User: The target is a TonB family protein from Dokdonia.

Target sequence: MKKILFVFALVAGITTMNAQEGVYMKKSTTLRLEEVPPTWPGCTGSINDKNNCLRQKLATHVVRNMKFPSDYQKGARVVVDMLINKEGKPVVNNITGGTPGMQKAVKTAIMTIPQLKPGNIGGTPKESKLKLPFTF

Starting minibinder: EIERAIRQLIIFIINAELLIIFLKEQEEEGEDEEDRKARLEAIGQFRIRIEMYLRTLRQLRELLKEEEEANQ

Predicted structure:
Amino acid sequence: MKKILFVFALVAGITTMNAQEGVYMKKSTTLRLEEVPPTWPGCTGSINDKNNCLRQKLATHVVRNMKFPSDYQKGARVVVDMLINKEGKPVVNNITGGTPGMQKAVKTAIMTIPQLKPGNIGGTPKESKLKLPFTF
Amino acid sequence: EIERAIRQLIIFIINAELLIIFLKEQEEEGEDEEDRKARLEAIGQFRIRIEMYLRTLRQLRELLKEEEEANQ
């Protein structure tokens, strides 16, 4: 009983801590070629803000929507090598680490992400590479 | 339930790792010393949070194992 209450208090505290993450954002970037990353629906702000928002929303979506397989290995690290194509849709190129069931579950969840705005350079749609580590 | 809490911690750990990666990628030539110090301090704080999350995750996994054994 005390362990259950302790666990709930820690989870609640973790939720409160998430409100602090925005304070550490970089205040400026160097101007370069206008390469714009893919945009997850609802992400706003600078190019850096949109890129950070994209990676976090995508990772959150995968973990919330994946089915944990029977061969799940706690602590395993799965690295996804993917891209967002010119139409704003995911293409998984390679997945390394974890068990076969974990790789399949992660790939399946990635394929369920909502339609993204494709990345572009100078306004021209382009494929955008993503490398996402997942620590389970 | 314990499983939902485990998923939430995994999400927090991954998001903290992604923020560390993002902050490391923001190292730029000509960065102000104050900005560099704040960036490095933020990275350190996220590493501390990840260690906390990992400890909590181990505790939740222990509780889940105990719950499963009791329900046999």

All structures and outcomes here are computed predictions, untested by experiment.

Binder I10, in the first helix, rests against target V63, F68 and F136. Does I10M gain or lose affinity?

Advisor: Neither; predicted affinity is conserved. Methionine meets the same three residues, apparently an even hydrophobic exchange. The starting design remains the reference, our best so far.

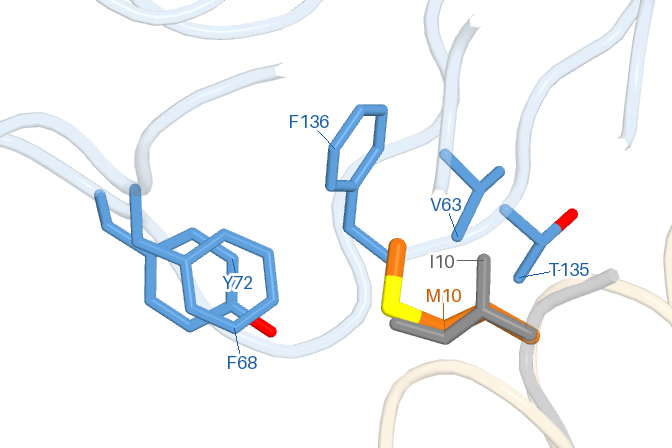
I10M beside target V63, F68 and F136, with the old side chain gray, the new orange and target residues blue. Only one of the repeated predictions is pictured each time, with dashes for its possible hydrogen bonds; the discussion ignores those that don't recur across predictions.

User: Binder L19 touches target Q56, while F46 and L57, in the binder's second helix, lack steady partners. Do L19T, F46Y and L57K together improve or worsen binding?

Advisor: They greatly improve predicted binding, and all three enter the reference. T19 hydrogen-bonds to target R55, Y46 to the backbone of target G22, and K57 to that of target F136. These added polar anchors probably help, though none can be credited alone.

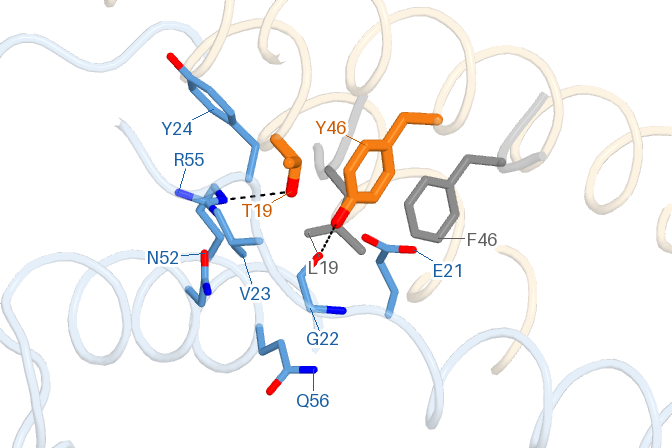
F46Y and L19T near target G22, R55 and Q56.

User: Binder I10 now touches target V63 and F136. Which direction does binding move with I10L?

Advisor: Downward, in the prediction. Leucine keeps both partners, so the contacts don't explain the drop; its different branching may fit less well.

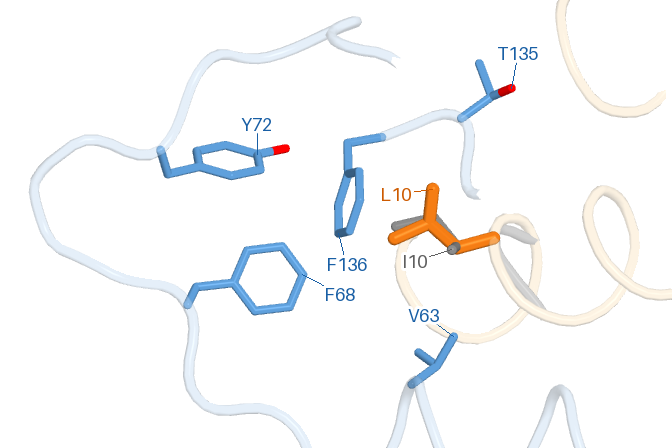
I10L with target V63, F68 and F136.

User: Binder I11 nestles against target A59, T60 and V63. In the second helix, E34 has no steady partner and A38 touches target Y24. How would a candidate carrying I11S, E34W and A38M fare?

Advisor: Likely far worse than the reference. S11 retains only target V63, and neither W34 nor M38 holds a contact. Lost hydrophobic packing is a plausible cause, but this candidate cannot separate the three mutations.

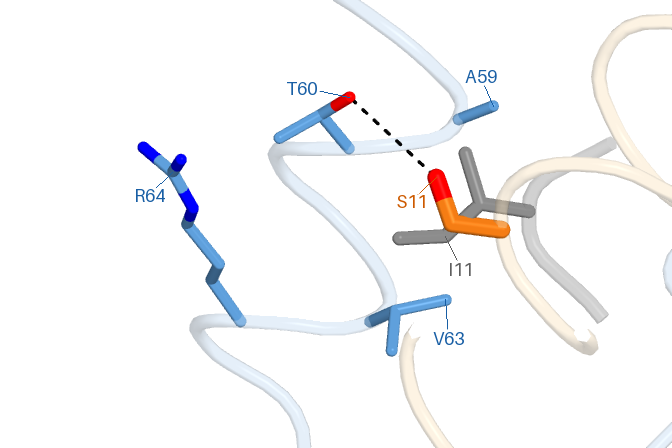
I11S facing target A59, T60, V63 and R64.

User: Is I11A alone, at that same contact with target A59, T60 and V63, tolerated without loss of affinity?

Advisor: No, the predicted loss is large. Alanine also reaches only V63, suggesting that a small side chain cannot cover this patch of target helix, even when it is nonpolar.

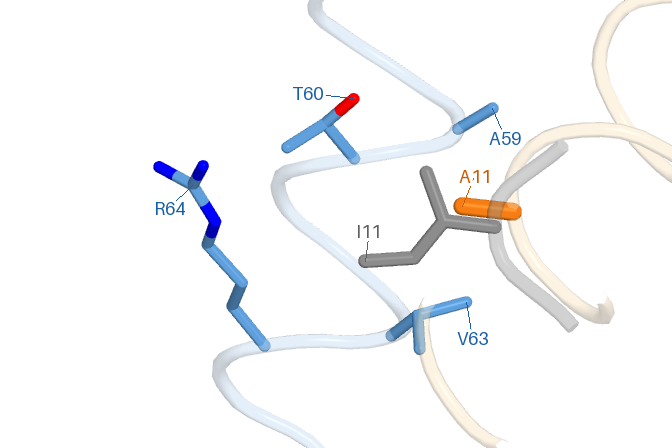
I11A facing target A59, T60, V63 and R64.

User: Binder L23, in the first helix, leans on target Y24. What happens to affinity with L23F?

Advisor: Computed affinity holds steady. Phenylalanine meets the same tyrosine, and its ring seems to offer no advantage, so the reference keeps leucine.

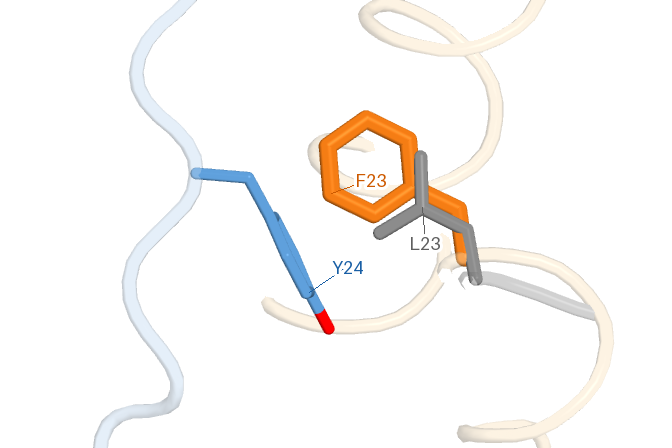
L23F beside target Y24.

User: Binder Q8 grazes target R64, binder loop residue E28 forms a salt bridge with target K26, and binder R39 lies against target Y24. Does combining Q8D, E28W and R39T gain or lose affinity?

Advisor: It loses predicted affinity. D8 still only grazes R64, W28 touches K26 without the charge pairing, and T39 lets go of Y24. Binder L23 and D35 also lose Y24, so a looser hold on this target loop may be responsible.

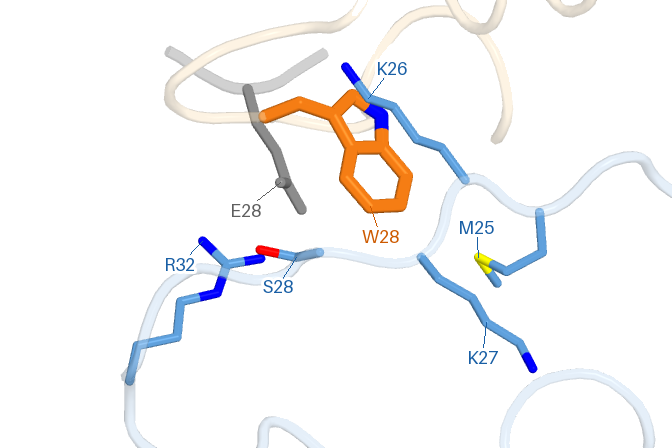
E28W near target K26, K27 and R32.

User: Can you tell me whether R39E alone, at the second helix's contact with target Y24, improves or worsens binding?

Advisor: It worsens modelled binding. Glutamate hardly reaches Y24, and the backbone of binder D35 loses its hydrogen bond to that tyrosine. Arginine's long, positive side chain probably suits the aromatic ring better.

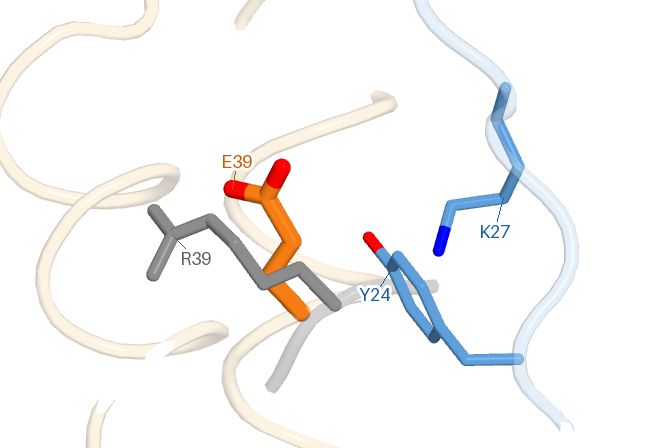
R39E with target Y24 and K27.

User: Which way does binding move with I11E, replacing the binder isoleucine against target A59, T60 and V63?

Advisor: Downward, by prediction. Glutamate keeps T60 and V63 and forms a salt bridge with target R64, but gives up A59. Its length and charge may soften the loss relative to alanine without replacing isoleucine's nonpolar bulk.

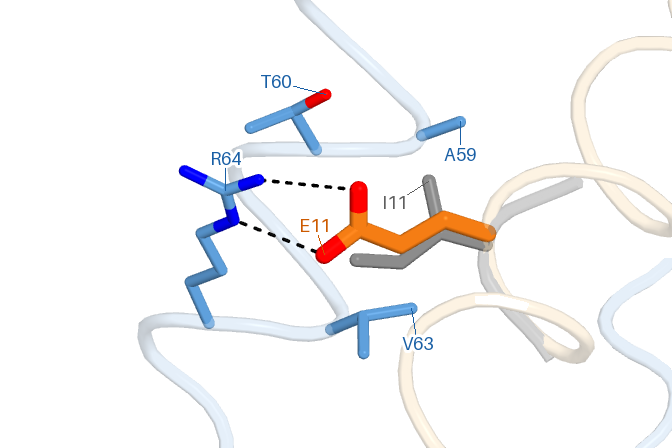
I11E facing target A59, T60, V63 and R64.

User: Were the binder to carry I10T, where isoleucine meets target V63 and F136, how would it fare?

Advisor: Likely far worse than the reference. Threonine touches both, but binder R7 loses target F68, and binder K57 loses its hydrogen bond to F136. A smaller, polar side chain probably suits this hydrophobic patch poorly.

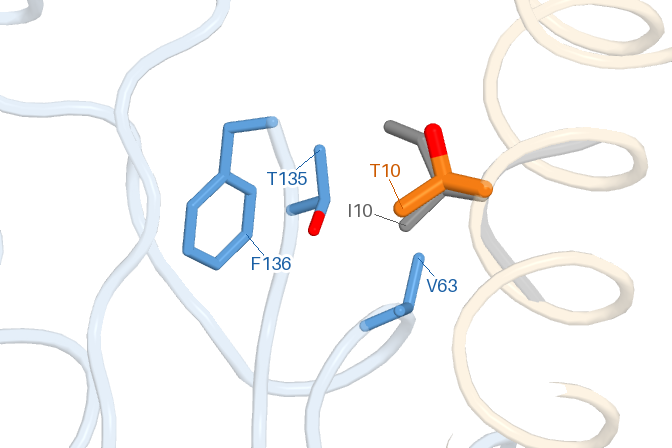
I10T near target V63, T135 and F136, with the old binder laid onto the new pose.

User: E1, at the binder's tip, has no lasting target contact. Is E1D tolerated?

Advisor: Yes, with predicted affinity unchanged. Aspartate keeps the charge and likewise finds no partner, which may be why it matters little.

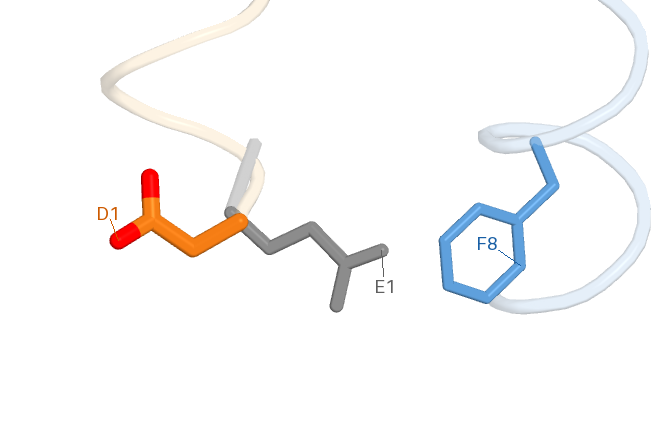
E1D with target F8.

User: What happens to affinity when that unengaged binder glutamate instead becomes asparagine, in E1N?

Advisor: It is expected to hold steady. N1 also stays free of the target, suggesting the charge is dispensable. The reference keeps E1.

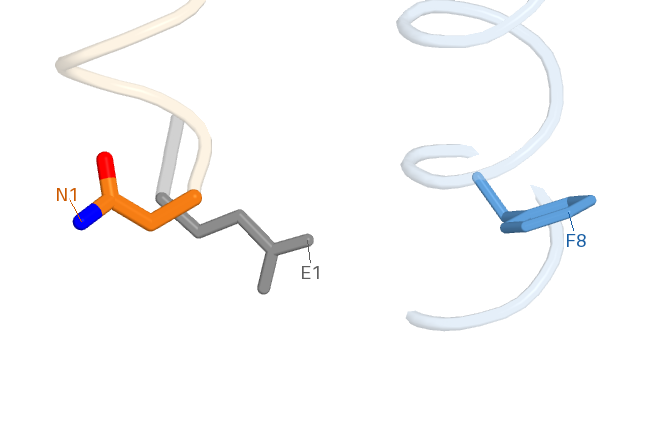
E1N with target F8.

User: In the current reference, binder I10 touches target V63 and F136. Does I10M gain or lose affinity in this background?

Advisor: It gains predicted affinity and joins the reference. Methionine keeps both partners and adds target F68. In the starting design isoleucine already reached F68, which may explain why the same mutation was neutral there.

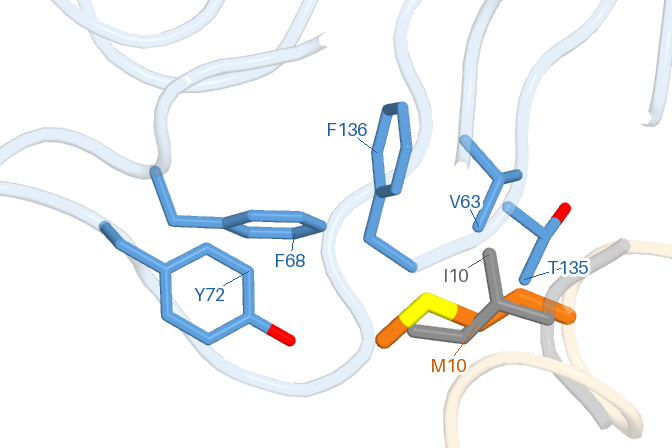
I10M with target V63, F68 and F136.

User: Binder F12, in the first helix, sits against target N18. Does F12M improve or worsen binding?

Advisor: Neither; the prediction looks neutral. Methionine contacts target M17 and A19 instead, seemingly an even trade, so F12 stays.

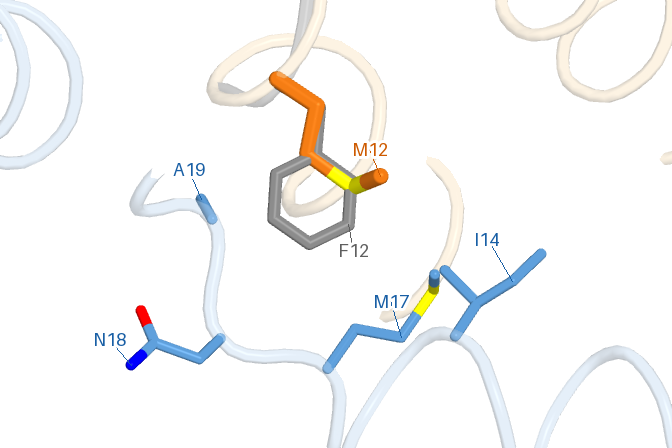
F12M near target M17, N18 and A19.

User: Binder E17 hydrogen-bonds to target T135, binder A42 touches target Y24, and binder R49 hydrogen-bonds to the backbone of target Q20. Where does binding move with E17L, A42W and R49N?

Advisor: Sharply downward, as predicted. The candidate cannot be placed reliably on the target, so its contacts are unknown. Lost hydrogen bonds or crowding by tryptophan could contribute, but no single mutation can be blamed.

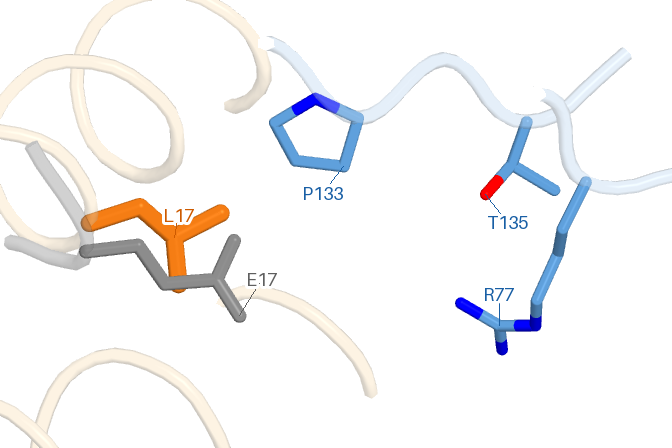
E17L near target R77, P133 and T135.

User: How would the binder fare with E1F replacing its partnerless first residue?

Advisor: Likely worse than the reference. The new ring touches target F8, so the contacts don't explain the decline. An added hydrophobic contact is not automatically a benefit.

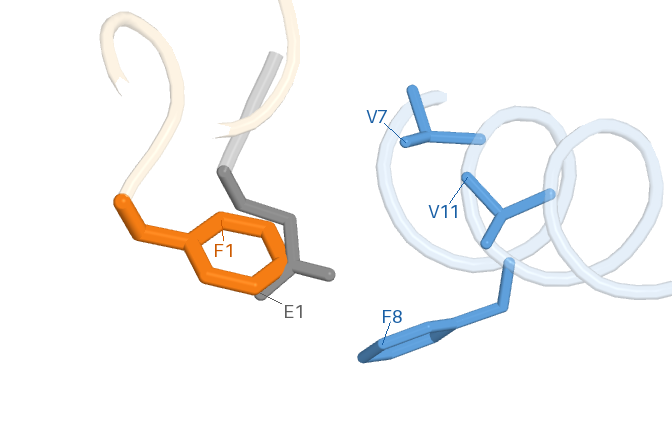
E1F near target V7, F8 and V11.

User: Binder R61, in the second helix, hydrogen-bonds to target Y72 and lies along target K74. Is R61I tolerated without loss of affinity?

Advisor: No, predicted affinity is lost. Isoleucine keeps K74, but its side chain cannot hydrogen-bond, and binder I13 parts from target T135. Arginine's reach and polar tip probably help secure this edge.

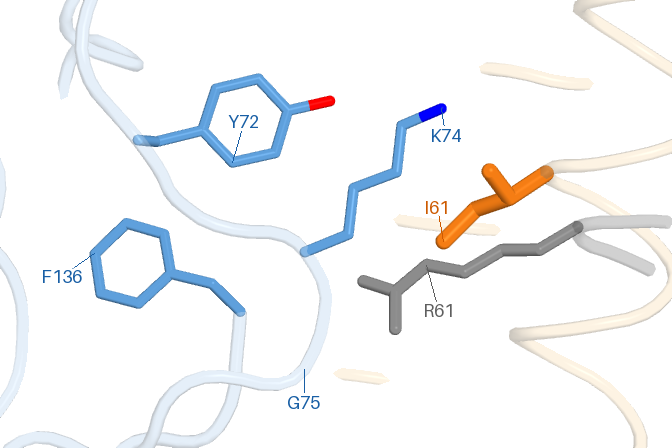
R61I with target Y72, K74 and F136.

User: Binder L18, in the first helix, contacts target R55, L132 and P133. What happens to affinity with L18M?

Advisor: Predicted affinity rises, and the mutation is kept. Methionine lies against target R55 and L58, while binder I14 picks up L132 and binder N15 gains a hydrogen bond to target Q56. The flexible, unbranched chain may settle better against the target helix.

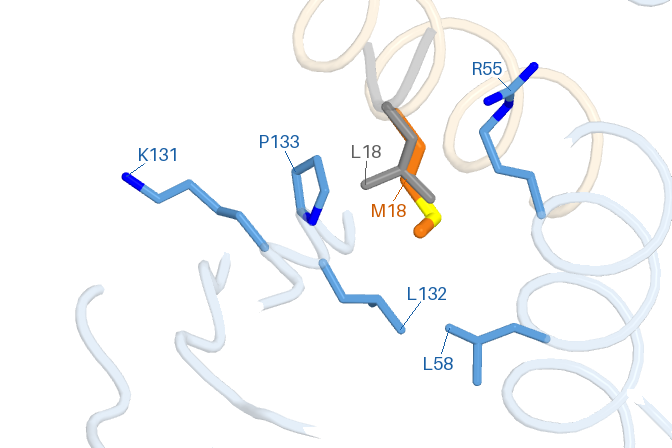
L18M among target R55, L58, L132 and P133.

User: Which candidate is best overall?

Advisor: The one carrying I10M, L18M, L19T, F46Y and L57K. It is predicted to bind far better than the start, with a confidently modelled interface.

Its sequence: EIERAIRQLMIFIINAEMTIIFLKEQEEEGEDEEDRKARLEAIGQYRIRIEMYLRTKRQLRELLKEEEEANQ

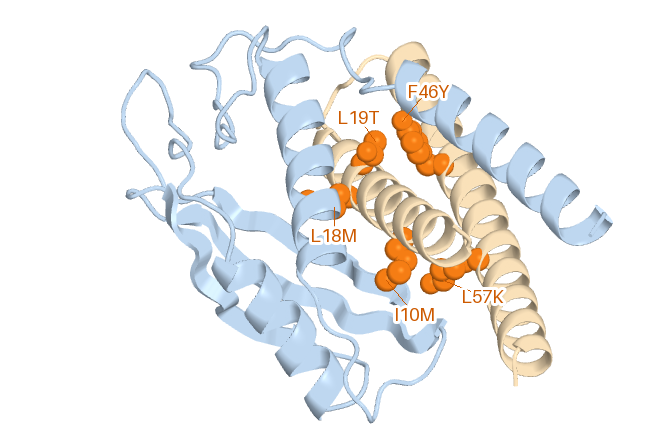
The final complex, with the target pale blue, the binder pale orange and side chains that differ from the start as orange spheres.

User: What does this target want from a binder?

Advisor: The predictions favor a hydrophobic face on the binder's first helix: M10 against target V63, F68 and F134, I11 against target A59, T60 and V63, and M18 against target R55 and L58. Methionine's advantage at position 10 depends on the surrounding design.

Around that face, they favor polar side chains. Binder T19, Y46 and K57, supported only as a group, hydrogen-bond to target R55 and the target backbone at G22, T135 and F136. Arginine is preferred over the replacements tried at binder positions 39 and 61, although R39 has no steady contact in the final complex.

They argue against small or polar residues at binder positions 10 and 11, leucine at 10, and phenylalanine at 1. Conservative changes at binder positions 1, 12 and 23 look neutral.